# Editing a nanobody against HycH

The target is the formate hydrogenlyase maturation protein HycH.

Target sequence: MSEKVVFSQLSRKFIDENDATPAEAQQVVYYSLAIGHHLGVIDCLEAALTCPWDEYLAWIATLEAGSEARRKMEGVPKYGEIVIDINHVPMLANAFDKARAAQTSQQQEWSTMLLSMLHDIHQENAIYLMVRRLRD

Starting nanobody, numbered sequentially along the chain: EVQLQESGGGLVQAGGSLRLSCAASGSTFYLLKAGWYRQAPGKQREVVAVISVRGITKYVDSVKGRFTISRDNAKNTVYLQMNSLKPEDTAVYYCNVLVYSGGFIDEWGKGTLVTVSS

The predicted pose of the binder on its target:
Amino acid sequence: MSEKVVFSQLSRKFIDENDATPAEAQQVVYYSLAIGHHLGVIDCLEAALTCPWDEYLAWIATLEAGSEARRKMEGVPKYGEIVIDINHVPMLANAFDKARAAQTSQQQEWSTMLLSMLHDIHQENAIYLMVRRLRD
Amino acid sequence: EVQLQESGGGLVQAGGSLRLSCAASGSTFYLLKAGWYRQAPGKQREVVAVISVRGITKYVDSVKGRFTISRDNAKNTVYLQMNSLKPEDTAVYYCNVLVYSGGFIDEWGKGTLVTVSS
Repeated sequence: MSEKVVFSQLSRKFIDENDATPAEAQQVVYYSLAIGHHLGVIDCLEAALTCPWDEYLAWIATLEAGSEARRKMEGVPKYGEIVIDINHVPMLANAFDKARAAQTSQQQEWSTMLLSMLHDIHQENAIYLMVRRLRD
Repeated sequence: EVQLQESGGGLVQAGGSLRLSCAASGSTFYLLKAGWYRQAPGKQREVVAVISVRGITKYVDSVKGRFTISRDNAKNTVYLQMNSLKPEDTAVYYCNVLVYSGGFIDEWGKGTLVTVSS
């Protein structure tokens, strides 16, 4: 079996960018996108990062055991998917930075890609990541 | 702390070439994004080229096909190869990087002057 972990960047802002849409309508569009994630709509989007399953596990294992960051990223094997938003940015960024010395060059490249995506969230809080386990 | 060392500027005839370099050094950091900007006398600083962590590039229209941005992640160095230079390319060129080192840090180089004579 071939399995992978896929990181997708999404934004609530593209739904109502710069328009004076009422908050109730924005929430409906947001929930429709979340439902679309569940119904596989996100599979039509180009992945920001794709990791083979075993290599994702090895990469996340470089994070400090018992840390909040490691527990968060281990949510992918545990629940099948996680959401990363502005509330997770400082904690994850710091954890991957601290883990750098224990990482291979490939893992450092993935950490660099993740840090860039965390920066996008930092700059625009409507951005979030959906990180999903996909099976072939 | 991350420091940037720019080099490669100078005086060149129109039609000539220059290669700018921007080396990032300091404590342990991740180089996330990089770019080159320029500022001609009396004008606002403008983007010339940017390169993402994955190597995806974008250019201002006036330099497409003539300039190439690249990065060497092993050396934490960003390059701008400038070919077919024109007098209107005369400006101070600034390296800009986004790094992570205990926080997201946006750093600017001091600039390097490029003068293109006719």

All structures and outcomes described here are computed predictions, not measurements.

## Design 1: I105E

With I105E, predicted binding held about steady relative to the starting nanobody. Neither isoleucine nor glutamate at this CDR3 position made a lasting contact with the target, which probably explains why a new charge mattered so little. The edit was not kept.

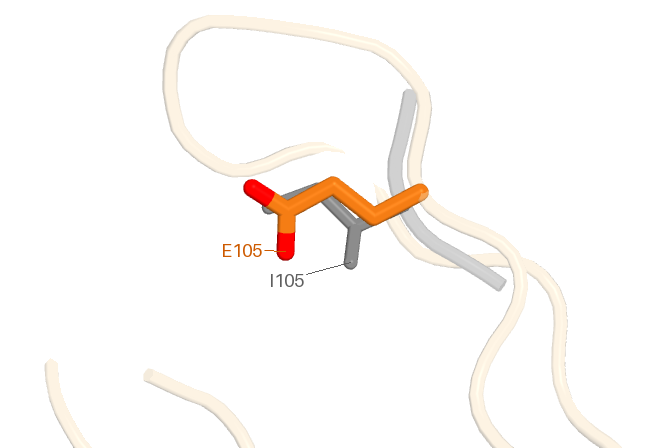
The binder's I105E edit, with no target residue close enough to draw; close-ups show old side chains in gray, new ones in orange and target residues in blue. Dashes in these pictures mark polar contacts in a single prediction; some don't hold up in repeat predictions, and the text doesn't count them.

## Design 2: L32E/Y100V

The predicted effect of L32E/Y100V was much weaker binding. In the starting nanobody, L32 of CDR1 rested against target T112 and L115. Y100 of CDR3 lay against target A93, D97 and L115 and hydrogen-bonded to the backbone of target N94.

The variant had no reliable bound structure, so its contacts could not be read. A charge beside the target's leucine and the loss of a broad ring were both plausible liabilities. Both edits were dropped.

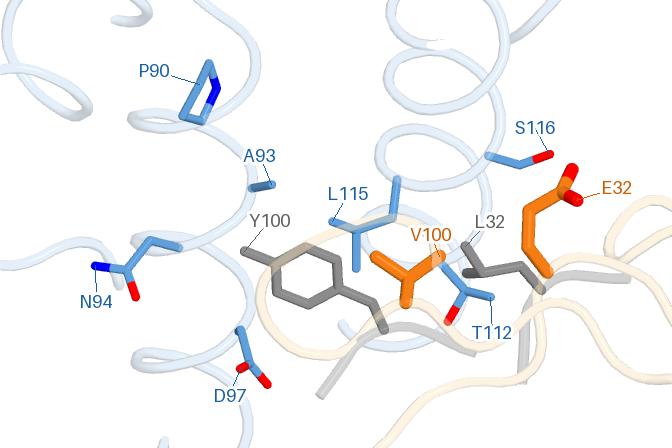
L32E/Y100V laid onto the earlier pose, near target A93, N94, D97, T112 and L115.

## Design 3: Y30F

Where Y30F was made, the binder's predicted affinity climbed. The tyrosine in CDR1 had packed against target D97, R100, S111, T112 and L115, and hydrogen-bonded to the backbone of target F96. Phenylalanine kept the packing without that bond, while binder T28 lost touch with target R100.

The ring therefore seemed to matter more than its hydroxyl. A buried polar group must give up its water, and this hydrogen bond may not have repaid the cost. This became the best design so far.

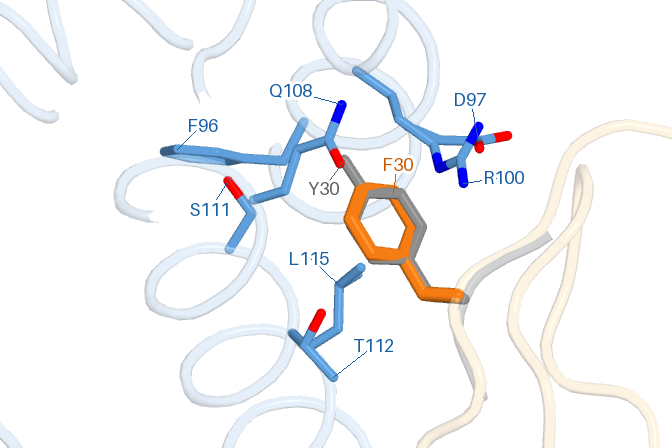
Y30F among target F96, D97, R100, S111, T112 and L115.

## Design 4: Y100D

Y100D was expected to make binding far weaker than in the Y30F design. Binder Y100 had covered target A93, D97 and L115, whereas the aspartate variant could not be docked with confidence. Aspartate is too short to replace the ring, and its negative charge would probably be unwelcome near target D97. Y100 was retained.

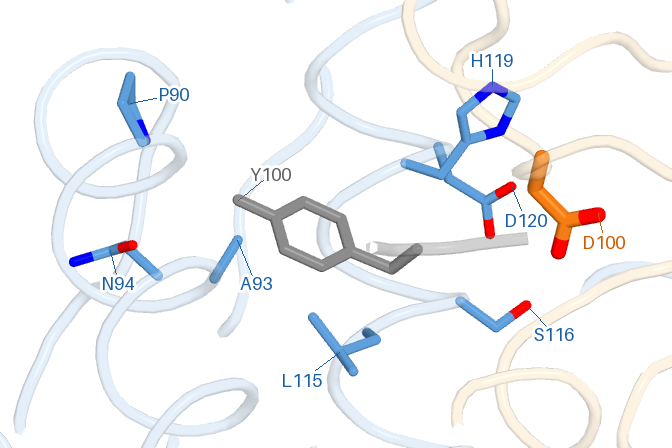
Y100D laid onto the earlier pose, near target A93, N94, L115 and H119.

## Design 5: L32T/Y100V

In the L32T/Y100V variant, the binder's modelled hold on the target was much weaker. Binder L32 and Y100 had both leaned on target L115, and no dependable binding arrangement emerged without them. The smaller threonine and valine may have left that leucine poorly covered, although their separate effects could not be distinguished. Neither was kept.

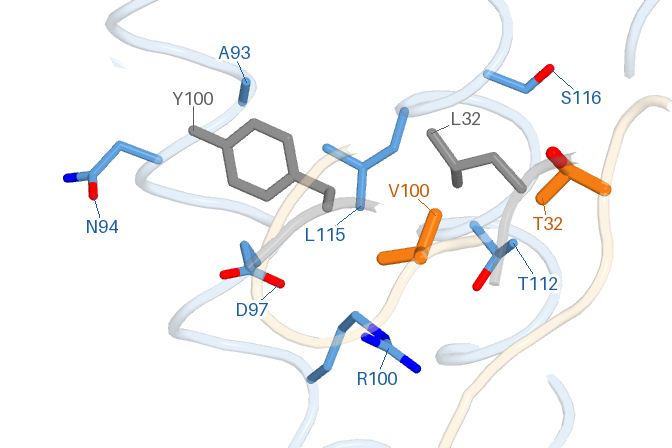
L32T/Y100V with target A93, D97, T112 and L115.

## Design 6: V53L

With V53L, predicted binding deteriorated against the best design so far. Valine in CDR2 had touched target T112, M113 and S116. Leucine kept T112 and M113 but lost S116, and neighboring binder R54 no longer packed against target A48. The longer side chain may have fitted poorly and nudged the loop away. Valine stayed.

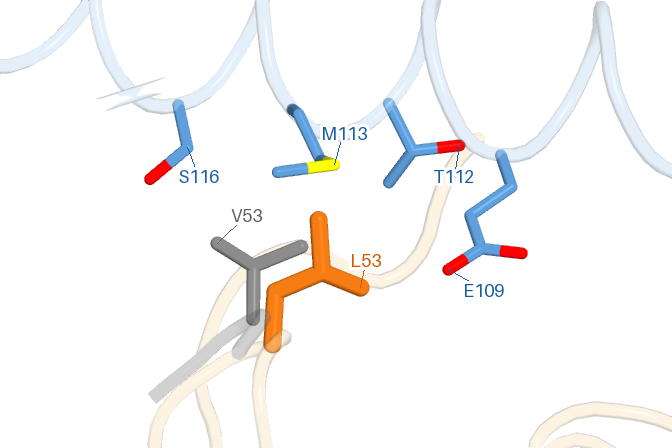
V53L beside target T112, M113 and S116.

## Design 7: L32A

The computed effect of L32A was a large loss of binding. The binder's leucine had packed against target T112 and L115, and trimming it to a methyl group left no trustworthy bound structure. Because this edit came alone and added no charge, it suggested that leucine's nonpolar bulk was itself needed. L32 was retained.

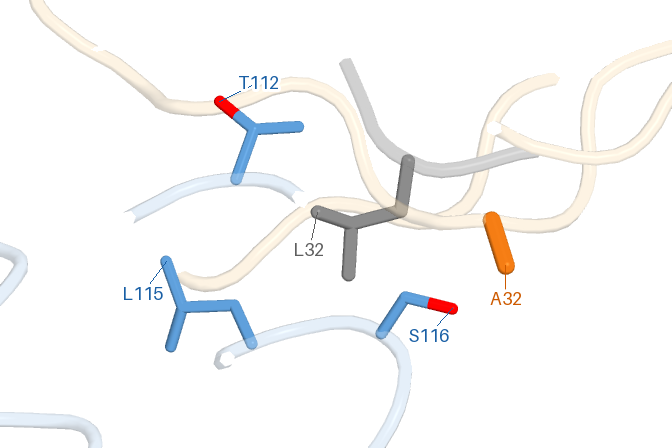
L32A facing target T112, L115 and S116.

## Design 8: Y100R/F104L

Where Y100R/F104L was made, predicted affinity fell sharply. The edits removed aromatic rings from CDR3: Y100, against target A93, D97 and L115, and F104, against target L118, H119 and H122.

Arginine might in principle pair with target D97, but the modelled complex was too uncertain to show this. Lost ring packing at either site could have contributed. Both edits were discarded.

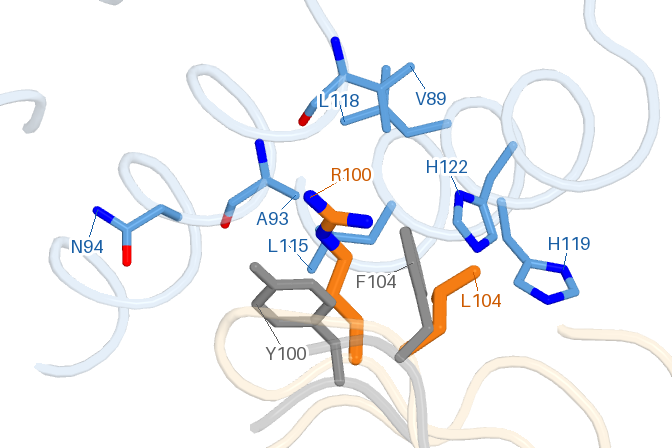
Y100R/F104L laid onto the earlier pose, near target A93, L115, L118, H119 and H122.

## Design 9: Y100W/F104N

Y100W/F104N was predicted to make binding to the target much weaker. Again the position of the binder was uncertain. Tryptophan may have been too bulky for tyrosine's place over target A93, D97 and L115, or small, polar asparagine may have failed to cover target L118, H119 and H122. Neither explanation was isolated, and the Y30F design remained the best so far.

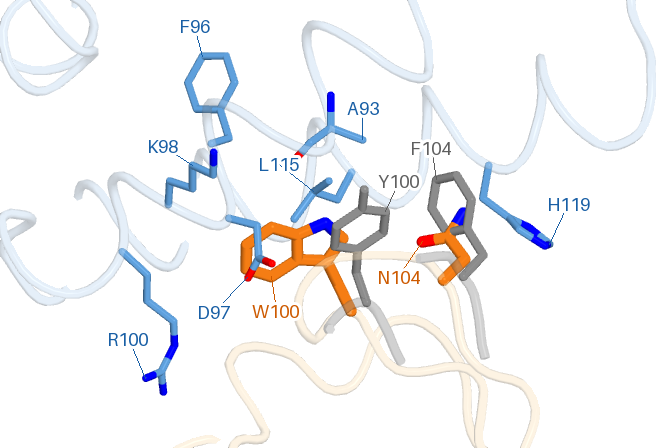
Y100W/F104N laid onto the earlier pose, near target A93, D97, L115 and H119.

## Design 10: F30W/V53A

In the F30W/V53A variant, the binder's predicted hold on the target was stronger. W30 kept the packing of phenylalanine, extended it to target Q108 and hydrogen-bonded to target D97. A53 still touched target T112 and M113, though not S116. Elsewhere, binder T28 regained target R100, while the backbone of binder G102 lost its hydrogen bond to target D97.

Tryptophan offers a broad face and a ring NH that can donate to a carboxylate, while alanine may have eased crowding. Neither edit could be credited alone. Both were carried forward in the new best design so far.

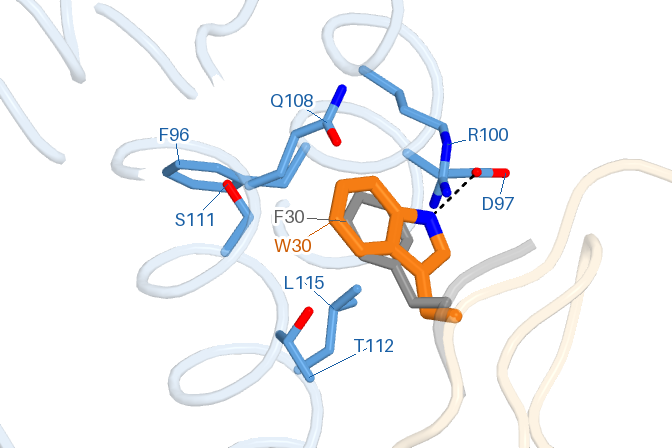
F30W among target D97, R100, Q108, S111, T112 and L115.

## Design 11: L31F/L32Y

With L31F/L32Y, predicted binding deteriorated greatly against the W30/A53 design. Binder position 31 only grazed target T112 before and after. L32, which by now touched target S116 as well as T112 and L115, gave way to a tyrosine that missed S116.

Binder K33 gained contacts with target S116 and H119, but binder T28 and F29 lost their contacts with target R100, and binder W30 lost its hydrogen bond to target D97. The added bulk may have displaced CDR1. Neither edit was kept.

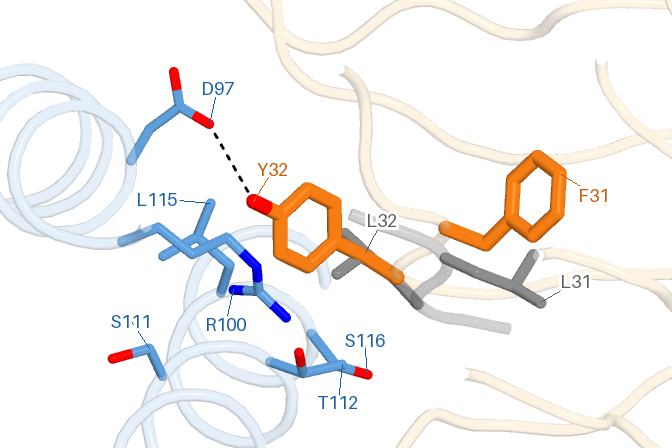
L31F/L32Y near target D97, R100, T112, L115 and S116.

## Design 12: L32K

The predicted effect of L32K was far weaker binding. Leucine had fitted against target T112, L115 and S116, whereas lysine yielded no convincing complex. Lysine has a long hydrocarbon stem, but it lacks leucine's branched shape and ends in a charge that is costly to bury. L32 stayed.

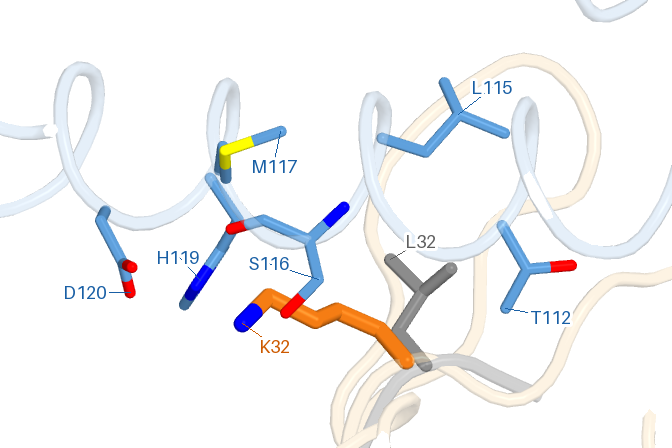
L32K laid onto the earlier pose, near target T112, L115 and S116.

## Design 13: F29Y

Where F29Y was made, predicted affinity was roughly preserved. Both residues hydrogen-bonded to target R100 through their backbone, so the added hydroxyl presumably had little to influence. Binder A53 lost contact with target M113 at no evident cost. The edit was not adopted.

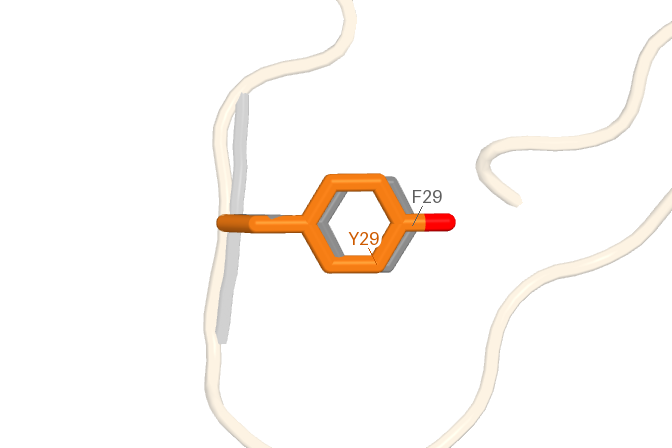
The binder's F29Y edit, with no target residue close enough to draw.

## Design 14: F104W

F104W was expected to make binding neither clearly stronger nor weaker. Tryptophan kept phenylalanine's contacts with target L118, H119 and H122, reached target V89 and A93, and hydrogen-bonded to the backbone of target L115. The site evidently had room for a larger ring, but the contacts did not explain the absence of a gain. F104 was retained.

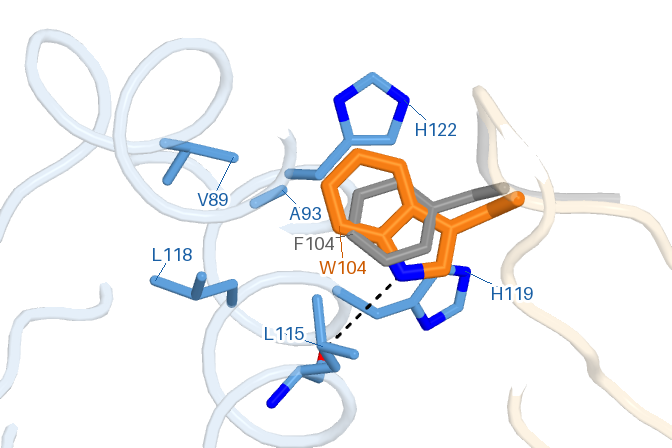
F104W with target V89, A93, L115, L118, H119 and H122.

## Design 15: L32Q

In the L32Q variant, the binder's modelled hold was much weaker. Glutamine touched target L115 and S116 and hydrogen-bonded to the S116 backbone, but lost target T112. Binder F104 gained target L115, while binder A53 lost target T112 and M113, and binder R54 also lost M113.

A new hydrogen bond apparently could not replace leucine's nonpolar fit and the neighboring CDR2 packing. The edit was dropped.

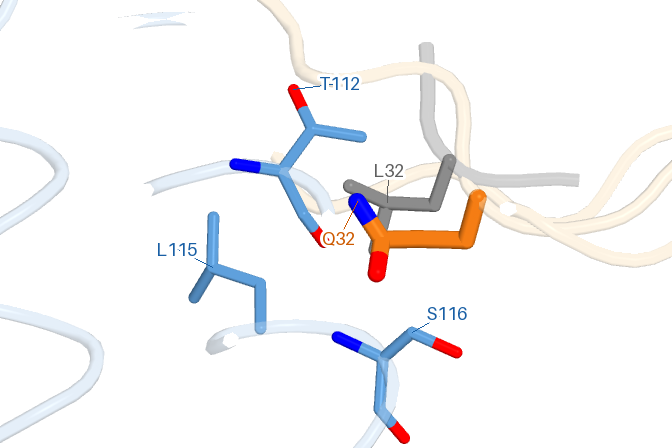
L32Q beside target T112, L115 and S116.

## Design 16: F29Q/F104I

With F29Q/F104I, predicted binding deteriorated markedly. Q29 kept the backbone hydrogen bond to target R100 and also packed against it. I104 touched only target H119, giving up L118 and H122. Binder G102 recovered its bond to target D97, but binder T28, L32 and A53 lost target R100, T112 and M113, respectively.

The reduced coverage at position 104 was a plausible cause, though an effect of Q29 could not be excluded. Neither edit was kept.

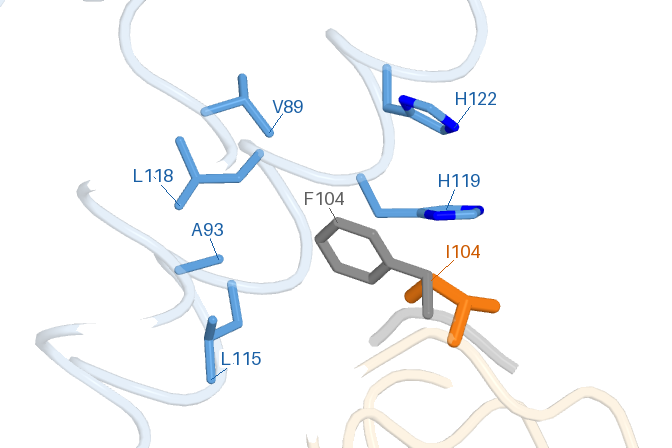
F104I near target L118, H119 and H122.

## Design 17: W30H/R54S

The modelled effect of W30H/R54S was a steep drop in binding. H30 still hydrogen-bonded to target D97 and touched target R100 and L115, but no longer reached target Q108, S111 or T112. S54 kept target M113 but lost arginine's packing and hydrogen bond with target A48. Binder F29 also lost its bond to target R100.

Both smaller residues surrendered contact surface, so either could have been responsible, and keeping the D97 bond was not enough. Both edits were discarded.

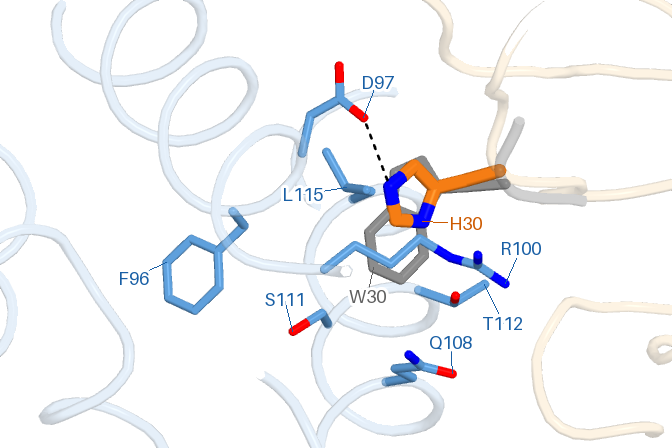
W30H among target D97, R100, Q108, S111, T112 and L115.

## Design 18: L98I/F104L

Where L98I/F104L was made, predicted affinity slipped. I98 touched target H119 as leucine had, while L104 kept target H119 and H122 but lost L118. The binder shifted on the target: its K33 gained packing and a hydrogen bond with target H119, and its G102 bonded to target D97, but its L32 lost target T112 and its Y100 lost target L115.

Altered CDR3 packing may have drawn the binder away from those central contacts, though neither edit was isolated. Neither was kept.

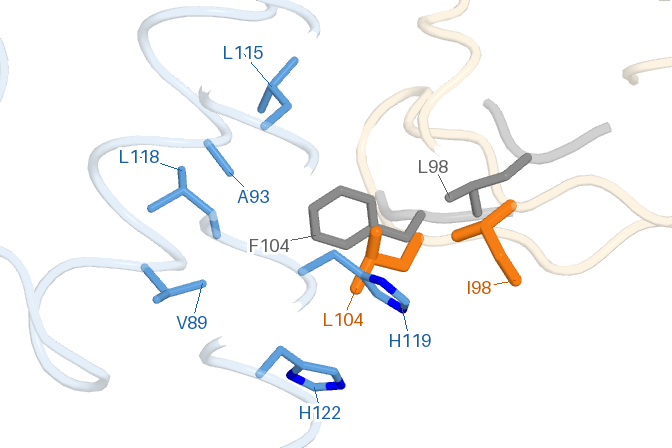
L98I/F104L near target L115, L118, H119 and H122.

## The final design

The best overall was design 10, which differed from the start by Y30W/V53A. It had a confidently modelled interface and was predicted to bind far better than the starting nanobody.

Final sequence: EVQLQESGGGLVQAGGSLRLSCAASGSTFWLLKAGWYRQAPGKQREVVAVISARGITKYVDSVKGRFTISRDNAKNTVYLQMNSLKPEDTAVYYCNVLVYSGGFIDEWGKGTLVTVSS

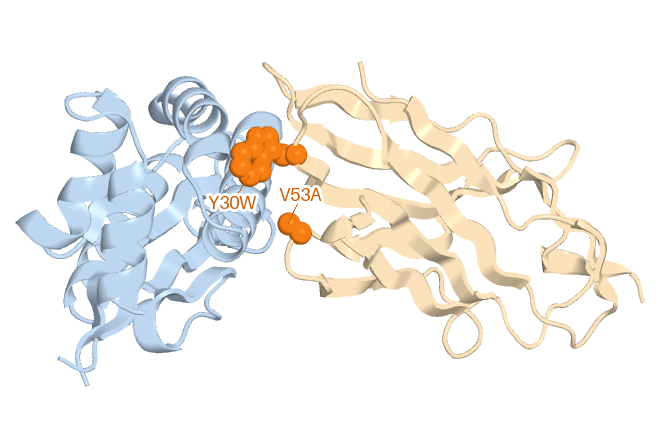
The final complex, with the target in pale blue, the binder in pale orange and the side chains changed from the start as orange spheres.

## What this target wants from a binder

The predictions favored close packing on the target's helical surface around L115, which binder positions 30, 32 and 100 all touched. Position 30 suited a large aromatic: phenylalanine improved on tyrosine, and tryptophan, paired with A53, did better still. Position 32 favored leucine, since alanine, lysine and glutamine each caused large predicted losses alone. Position 100 favored tyrosine, although only aspartate was tested there in isolation.

At binder position 104, phenylalanine or tryptophan covered target L118, H119 and H122, and every design with a nonaromatic residue there fared worse, always alongside another edit. Position 53 suited a small side chain against target T112 and M113. Binder R54 and L98 supplied contacts with target A48 and H119, respectively, while F29Y and I105E were tolerated without benefit.

The predictions argued against shrinking or charging the side chains around target L115, lengthening position 53, and trading well-fitted nonpolar surface for a hydrogen bond.